# A nanobody against bacterial riboflavin synthase

Riboflavin synthase is the enzyme that completes the synthesis of vitamin B2. The site on this bacterial target consisted mainly of β-strands and neighbouring loops, with a mixture of hydrophobic and charged side chains.

Target sequence, possibly a single domain of the enzyme: MDKIFTGVVQGTALILKIEENNDHLIHIVQFPEELLTGLAIGDSVSYNGCCLTVAAIDNSHVGFYLFTDTLLKTALGRLAAGDKVNIERVAA

Starting nanobody: QVQLQESGGGLVQAGGSLRLSCAASGSTSNIVMMGWYRQAPGKLRELVAAIVGNVEIHYADSVKGRFTISRDNAKNTVYLQMNSLKAEDTAVYYCNATSFRTSDFNHYWGQGTQVTVSS

Folding the sequences together gives this model.
Amino acid sequence: MDKIFTGVVQGTALILKIEENNDHLIHIVQFPEELLTGLAIGDSVSYNGCCLTVAAIDNSHVGFYLFTDTLLKTALGRLAAGDKVNIERVAA
Amino acid sequence: QVQLQESGGGLVQAGGSLRLSCAASGSTSNIVMMGWYRQAPGKLRELVAAIVGNVEIHYADSVKGRFTISRDNAKNTVYLQMNSLKAEDTAVYYCNATSFRTSDFNHYWGQGTQVTVSS
């Protein structure tokens, strides 16, 4: 087992845009620098307490897909552009 | 720009199997999601299966356990293996790809391939 010591990095991020589709939402979220270091597509993050996968990264803008199952089980569907979200992730 | 080419549709008896393929070409390095939608006559287009960020797989409840989505990254091709087909699976199946660049999402669609399940 080659586990490296990891800490939890947390902070807030700003929702820049929400794209609405029939069966999912896509959030584009601006992450502060401390949350971006070492972040990769495919990583899991806590997004207001819900585990989401990082779908896209372009500079400080991070994309997330919120599928119907997630939207039914959480309050994430009530979020809007301009809202802030709590982010928690494992840092290398 | 991304171009999508679908194949593999056809006529099959209930309980049978089909495998759909969708090859992406063009500016494929920014594709962050590929998936399959379907639309039956008189119904809304619905998401069937998707691969997001090359790791997260999502299925519609109606197909879980029967359909499997997979991707061959070397060929930029996504597959939909459809087993235990039912009459209600009859639809036009569309490949979809989504790219992320300049902090925006762009969506691309294939032409669709007909799947007909006879009882």
């Amino acid at each position: 087992m080659d586990k490296i010591f990891t800490g939890v990095v947390q902070g807030t991020a700003l929702i820049l845009k929400i794209e609405e589709n029939n069966d999912h939402l896509i959030h584009i979220v601006q992450f502060p620098e401390e949350l971006l270091t070492g972040l990769a597509i495919g990583d899991s993050v806590s997004y207001n307490g819900c585990c989401l996968t990082v779908a896209a990264i372009d500079n400080s803008h991070v994309g997330f897909y919120l599928f119907t199952d997630t939207l039914l089980k959480t309050a994430l569907g009530r979020l809007a552009a301009g809202d802030k979200v709590n982010i928690e992730r494992v840092a290398a | 720009q991304v171009q999508l080419q679908e194949s593999g549709g056809g006529l099959v008896q209930a309980g049978g199997s089909l495998r759909l393929s969708c090859a992406a070409s063009g500016s494929t390095s920014n594709i962050v999601m590929m998936g399959w939608y379907r639309q039956a006559p008189g119904k809304l287009r619905e998401l069937v299966a998707a691969i997001v960020g090359n790791v997260e797989i999502h299925y519609a409840d109606s197909v879980k356990g029967r359909f499997t989505i997979s991707r061959d990254n070397a060929k930029n091709t996504v597959y939909l293996q459809m087993n235990s087909l039912k009459a209600e699976d009859t639809a036009v199946y569309y490949c979809n790809a989504t790219s992320f660049r300049t902090s925006d999402f762009n969506h691309y669609w294939g032409q669709g391939t007909q799947v007909t399940v006879s009882s």

Residues are numbered sequentially along each chain, without an antibody numbering scheme. All structures and binding effects described here were computed, not measured. Each mutant was made from the baseline, the best design up to that point, and compared with it. Replacements always refer to the nanobody.

## CDR1, CDR2 and the base of CDR3

The CDR2 replacement p.Val55Phe left predicted affinity about the same. Valine had rested against target Gly42, and the larger ring also reached Ile41 and Thr53, while nanobody Glu56 lost its contact with Thr53. The extra surface brought no net gain, and valine stayed.

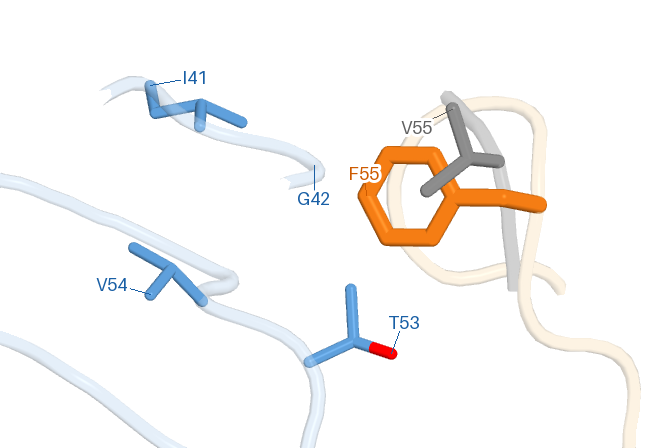
The p.Val55Phe replacement near target Ile41, Gly42 and Thr53, with the old side chain gray, the new one orange and target residues blue. Here and below, any dashes link polar atoms that lie close in one sampled model; the text counts only contacts that most of the models share.

In CDR1, p.Val32Tyr was predicted to weaken binding. Valine had packed against target Ala56, whereas tyrosine also covered Ile41 and Ala55, and nanobody Thr98 gained a hydrogen bond to target Tyr65. These added contacts did not explain the decline, and the mutant was dropped.

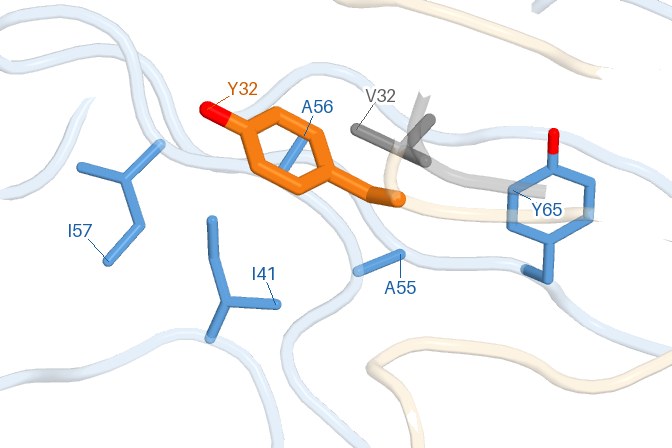
The p.Val32Tyr replacement beside target Ile41, Ala55 and Ala56.

The p.Thr98Leu mutant, at the base of CDR3, ranked lower. Threonine had only grazed target Tyr65, while leucine packed against it. Tyrosine offers both a ring and a hydroxyl, so a purely hydrophobic partner may have suited it poorly here. Threonine was retained.

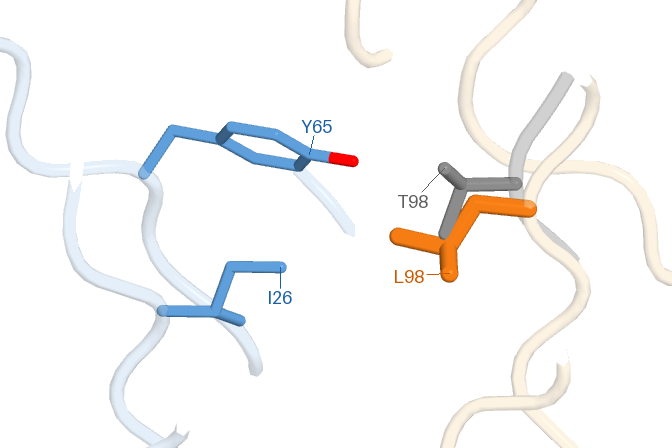
The p.Thr98Leu replacement with target Ile26 and Tyr65.

With p.Gly53Ala in CDR2, predicted affinity was higher, and this mutant became the baseline. Glycine had lightly touched target Ile41, Gly42 and Ala55, and alanine extended that light contact to Thr53 and Val54. Elsewhere, nanobody Arg45 gained a backbone hydrogen bond to target Asn22, Ser103 a further hydrogen bond to Asp58, and Phe105 a contact with Gly63. The methyl group may have filled a small gap or steadied the loop.

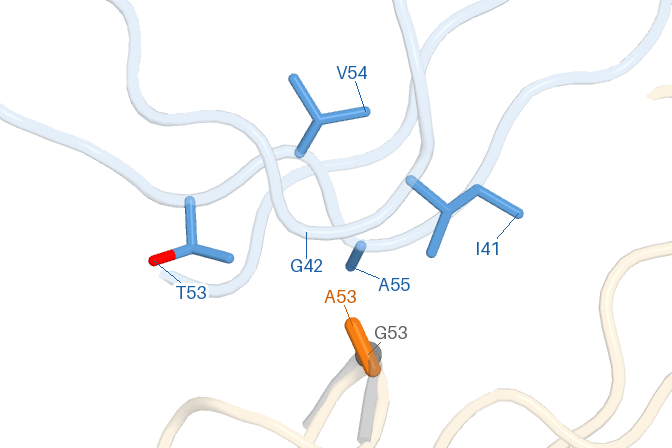
The p.Gly53Ala replacement among target Ile41, Gly42, Thr53, Val54 and Ala55.

## CDR3 and the target's strands

Predicted binding was essentially unchanged by p.Phe105Val. The ring had lain across target Ile26, Ile28, Ala56, Gly63 and Tyr65, whereas valine reached only Ile26 and Glu19. The new hydrogen bonds of nanobody Arg45 and Ser103 also disappeared. Phenylalanine stayed, although its broad contact seemed dispensable.

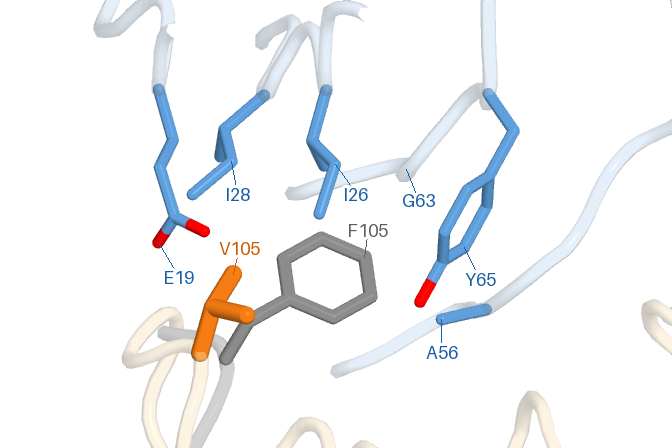
The p.Phe105Val replacement near target Glu19, Ile26, Ile28 and Tyr65.

The predicted effect of p.Ser103Gly was neutral. Serine's side chain had hydrogen-bonded to target Asp58 and His61 and packed against the histidine. Glycine kept only the backbone hydrogen bond to Asp58, suggesting that the hydroxyl added little, perhaps because water could serve those partners equally well. The baseline stood.

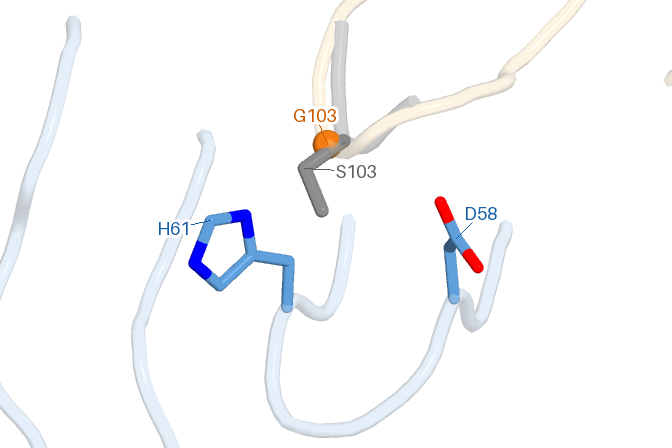
The p.Ser103Gly replacement beside target Asp58 and His61.

The p.Phe105Tyr mutant ranked level with the baseline and was not adopted. Tyrosine preserved the packing on target Ile26 and Ile28, gave up that on Ala56, Gly63 and Tyr65, and hydrogen-bonded to the backbone of Phe64. This position apparently tolerated quite different side chains.

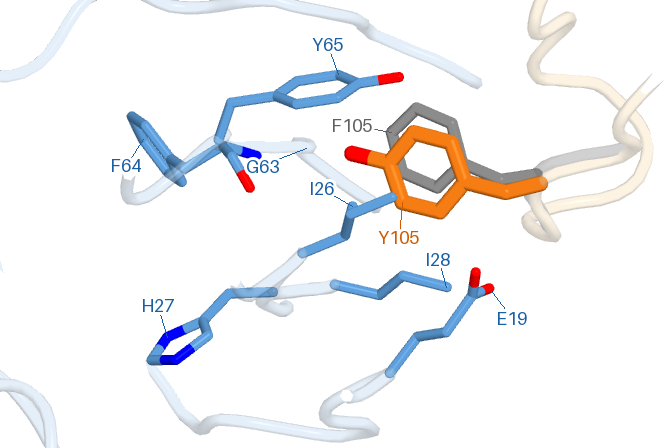
The p.Phe105Tyr replacement with target Ile26, Ile28 and Phe64.

## CDR2 and the neighbouring CDR1

The p.Ala53Tyr mutant was a far poorer predicted binder. Alanine had sat lightly against target Ile41, Gly42 and the strand from Thr53 to Ala55. Tyrosine packed only on Ile41, and the bond between nanobody Arg45 and target Asn22 was lost. A space that accepted a methyl group was probably too tight for a ring, and alanine remained.

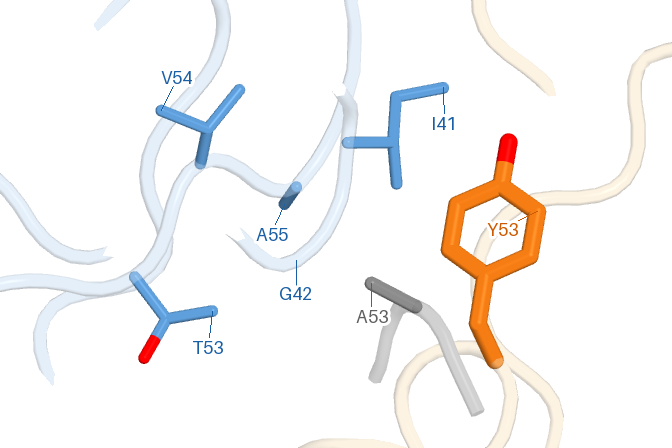
The p.Ala53Tyr replacement among target Ile41, Gly42, Thr53 and Ala55.

The replacement p.Glu56Gln was predicted to strengthen binding and was carried forward. Both side chains packed against target Thr53 and Phe67, so the contacts offered no explanation. Glutamine is similar in shape but uncharged, which plausibly made it less costly to shield from water beside these neutral residues.

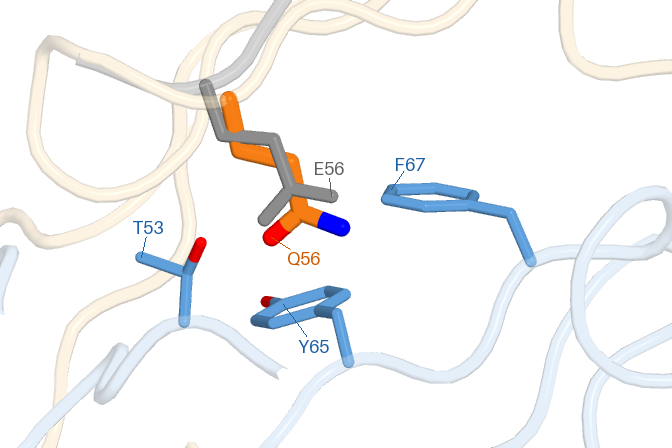
The p.Glu56Gln replacement near target Thr53 and Phe67.

On this new baseline, p.Val32Tyr again gave lower predicted affinity and was discarded. Valine had only brushed target Ala55 and Ala56. Tyrosine packed on both and on Ile41, and nanobody Thr98 again bonded to target Tyr65. The repeat suggested that the bulky ring carried a cost that the contacts did not reveal.

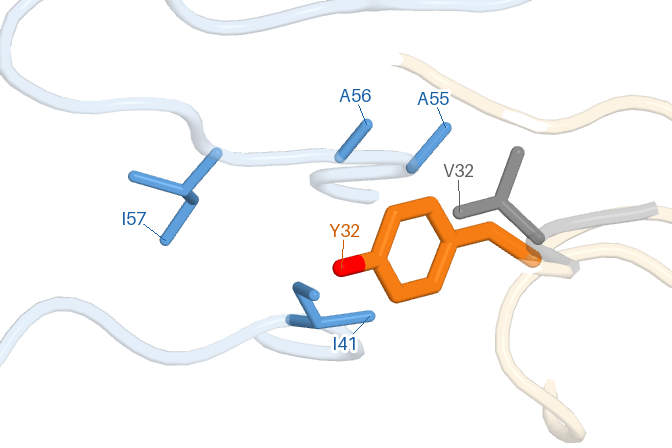
The p.Val32Tyr replacement with target Ile41, Ala55, Ala56 and Ile57.

## The CDR3 loop from residue 100 to 105

Introducing p.Asp104Glu made no appreciable difference to predicted affinity. Aspartate had formed a salt bridge with target Lys17, while the longer glutamate found no stable partner. The bridge therefore seemed to contribute little, as is common for exposed ion pairs. Aspartate stayed.

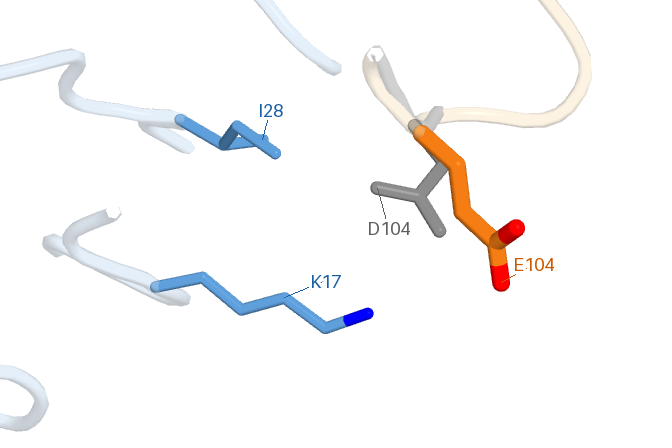
The p.Asp104Glu replacement near target Lys17 and Ile28.

Repeated in the Gln56 background, p.Ser103Gly ranked alongside the baseline and was set aside. Serine's hydrogen bond and packing with target His61 vanished, while the backbone bond to Asp58 survived. Once more, the side chain appeared optional.

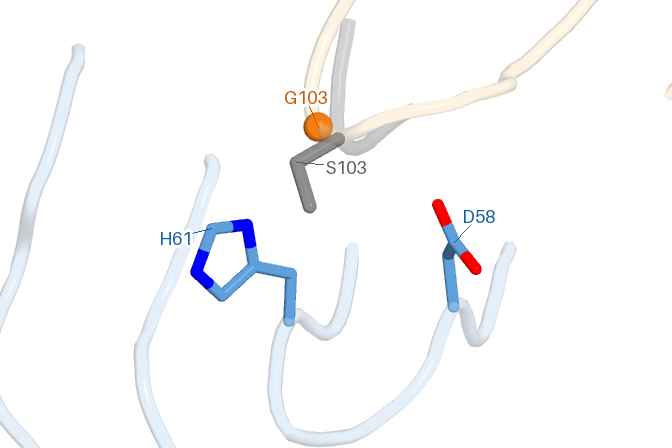
The p.Ser103Gly replacement with target Asp58 and His61.

For p.Phe100Asp, the predicted effect was strongly negative, and phenylalanine was kept. Its ring had packed against target Ile28, Ala56, Ile57, Asp58 and His61, but aspartate retained only Ala56. Nanobody Thr102 and Ser103 also lost their backbone hydrogen bonds to target Asp58. The ring probably anchored the loop, whereas a carboxylate matched the hydrophobic patch badly and may have been repelled by Asp58.

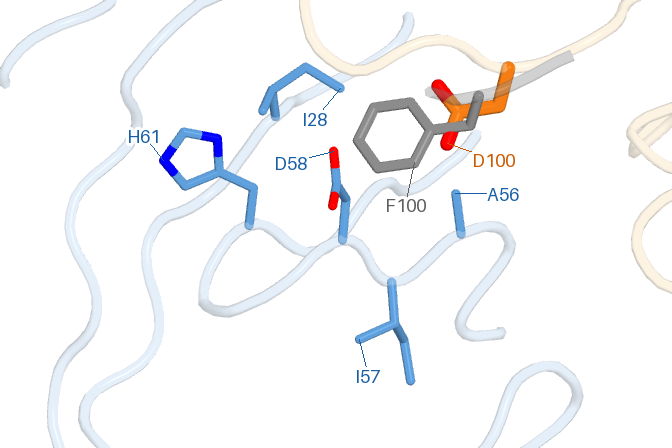
The p.Phe100Asp replacement among target Ile28, Ala56, Ile57, Asp58 and His61.

Retested on the current baseline, p.Phe105Val was neither a better nor a poorer predicted binder and was not retained. Broad aromatic packing again shrank to contacts with target Glu19 and Ile26, and nanobody Asp104 lost its salt bridge to target Lys17. Phe100 and Phe105 both touched much of the target, yet only position 100 had proved sensitive to the replacements tried.

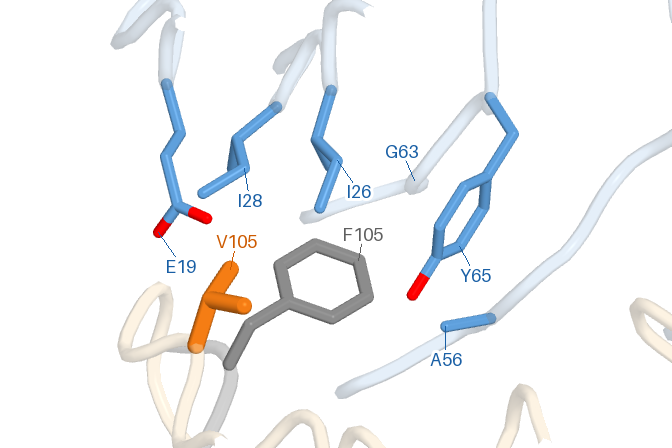
The p.Phe105Val replacement with target Glu19, Ile26, Ile28 and Gly63.

With p.Ser103Thr, predicted affinity held steady, so serine remained. Threonine still packed on target His61 but lost both the hydrogen bond to it and the backbone bond to Asp58. Even that backbone bond, which glycine had preserved, thus seemed expendable on its own.

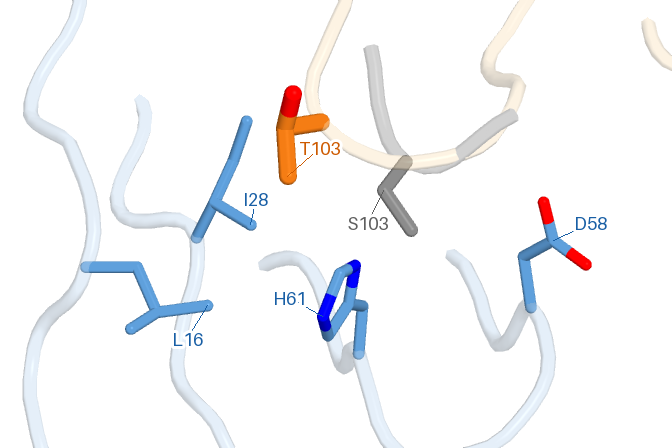
The p.Ser103Thr replacement beside target Asp58 and His61.

## The base of CDR3 and target Tyr65

The p.Thr98Asp mutant was a better predicted binder and became the baseline. Where threonine had scarcely reached target Tyr65, aspartate packed against it and formed a hydrogen bond. The gain came even though nanobody Asp104 now lay near the like-charged target Glu19. A carboxylate is a good acceptor for a tyrosine hydroxyl, which may explain why aspartate helped when leucine's packing had not.

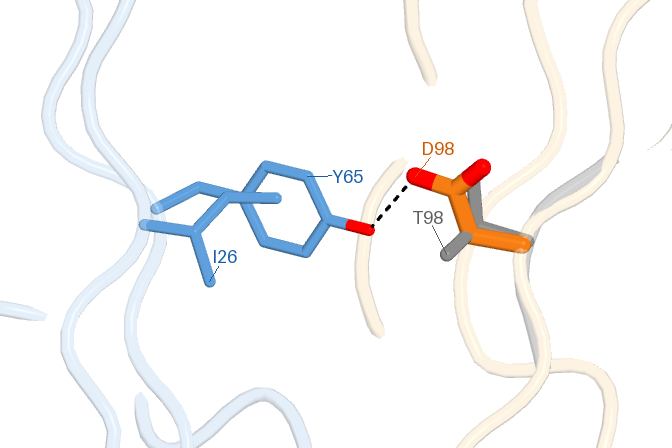
The p.Thr98Asp replacement with target Ile26 and Tyr65.

The replacement p.Asp98Val was predicted to weaken binding, and aspartate was kept. Valine could not hydrogen-bond and made only faint contact with target Tyr65, while nanobody Phe105 lost its packing on that residue. Relief of the close approach between nanobody Asp104 and target Glu19 did not compensate. This supported the inference that position 98 benefited from a polar partner for the tyrosine.

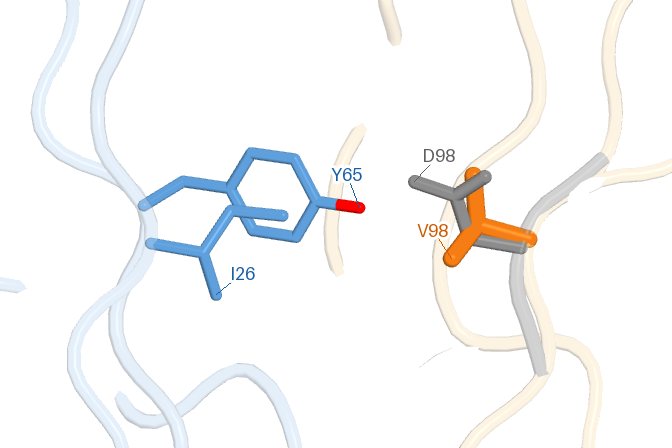
The p.Asp98Val replacement near target Ile26 and Tyr65.

## The complete interface

The best design carried p.Gly53Ala + p.Glu56Gln + p.Thr98Asp. It ranked far higher than the starting nanobody, and its interface was predicted with confidence.

Final nanobody: QVQLQESGGGLVQAGGSLRLSCAASGSTSNIVMMGWYRQAPGKLRELVAAIVANVQIHYADSVKGRFTISRDNAKNTVYLQMNSLKAEDTAVYYCNADSFRTSDFNHYWGQGTQVTVSS

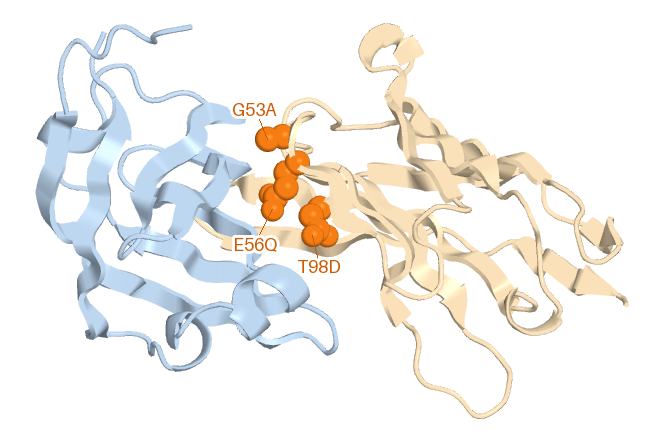
The whole final complex, with the target pale blue, the nanobody pale orange and the side chains that differ from the start as orange spheres.

The predictions favored a large hydrophobic ring at nanobody position 100, against target Ile28, Ala56 and Ile57, and a hydrogen-bond acceptor, aspartate, at position 98 facing target Tyr65. In CDR2 they favored a small alanine at 53 and a neutral glutamine at 56, beside target Thr53 and Phe67. Nanobody Met33, Leu47, Val52 and His58 supplied further packing around target Tyr65 and Phe67, but were never varied.

Nanobody positions 55, 103, 104 and 105 tolerated the replacements tried without predicted gain. The choices to avoid, according to the predictions, were tyrosine at 32 and especially at 53, aspartate at 100, and leucine or valine at 98. Suitable size and chemistry at a few positions appeared to matter more to this target than a larger area of contact.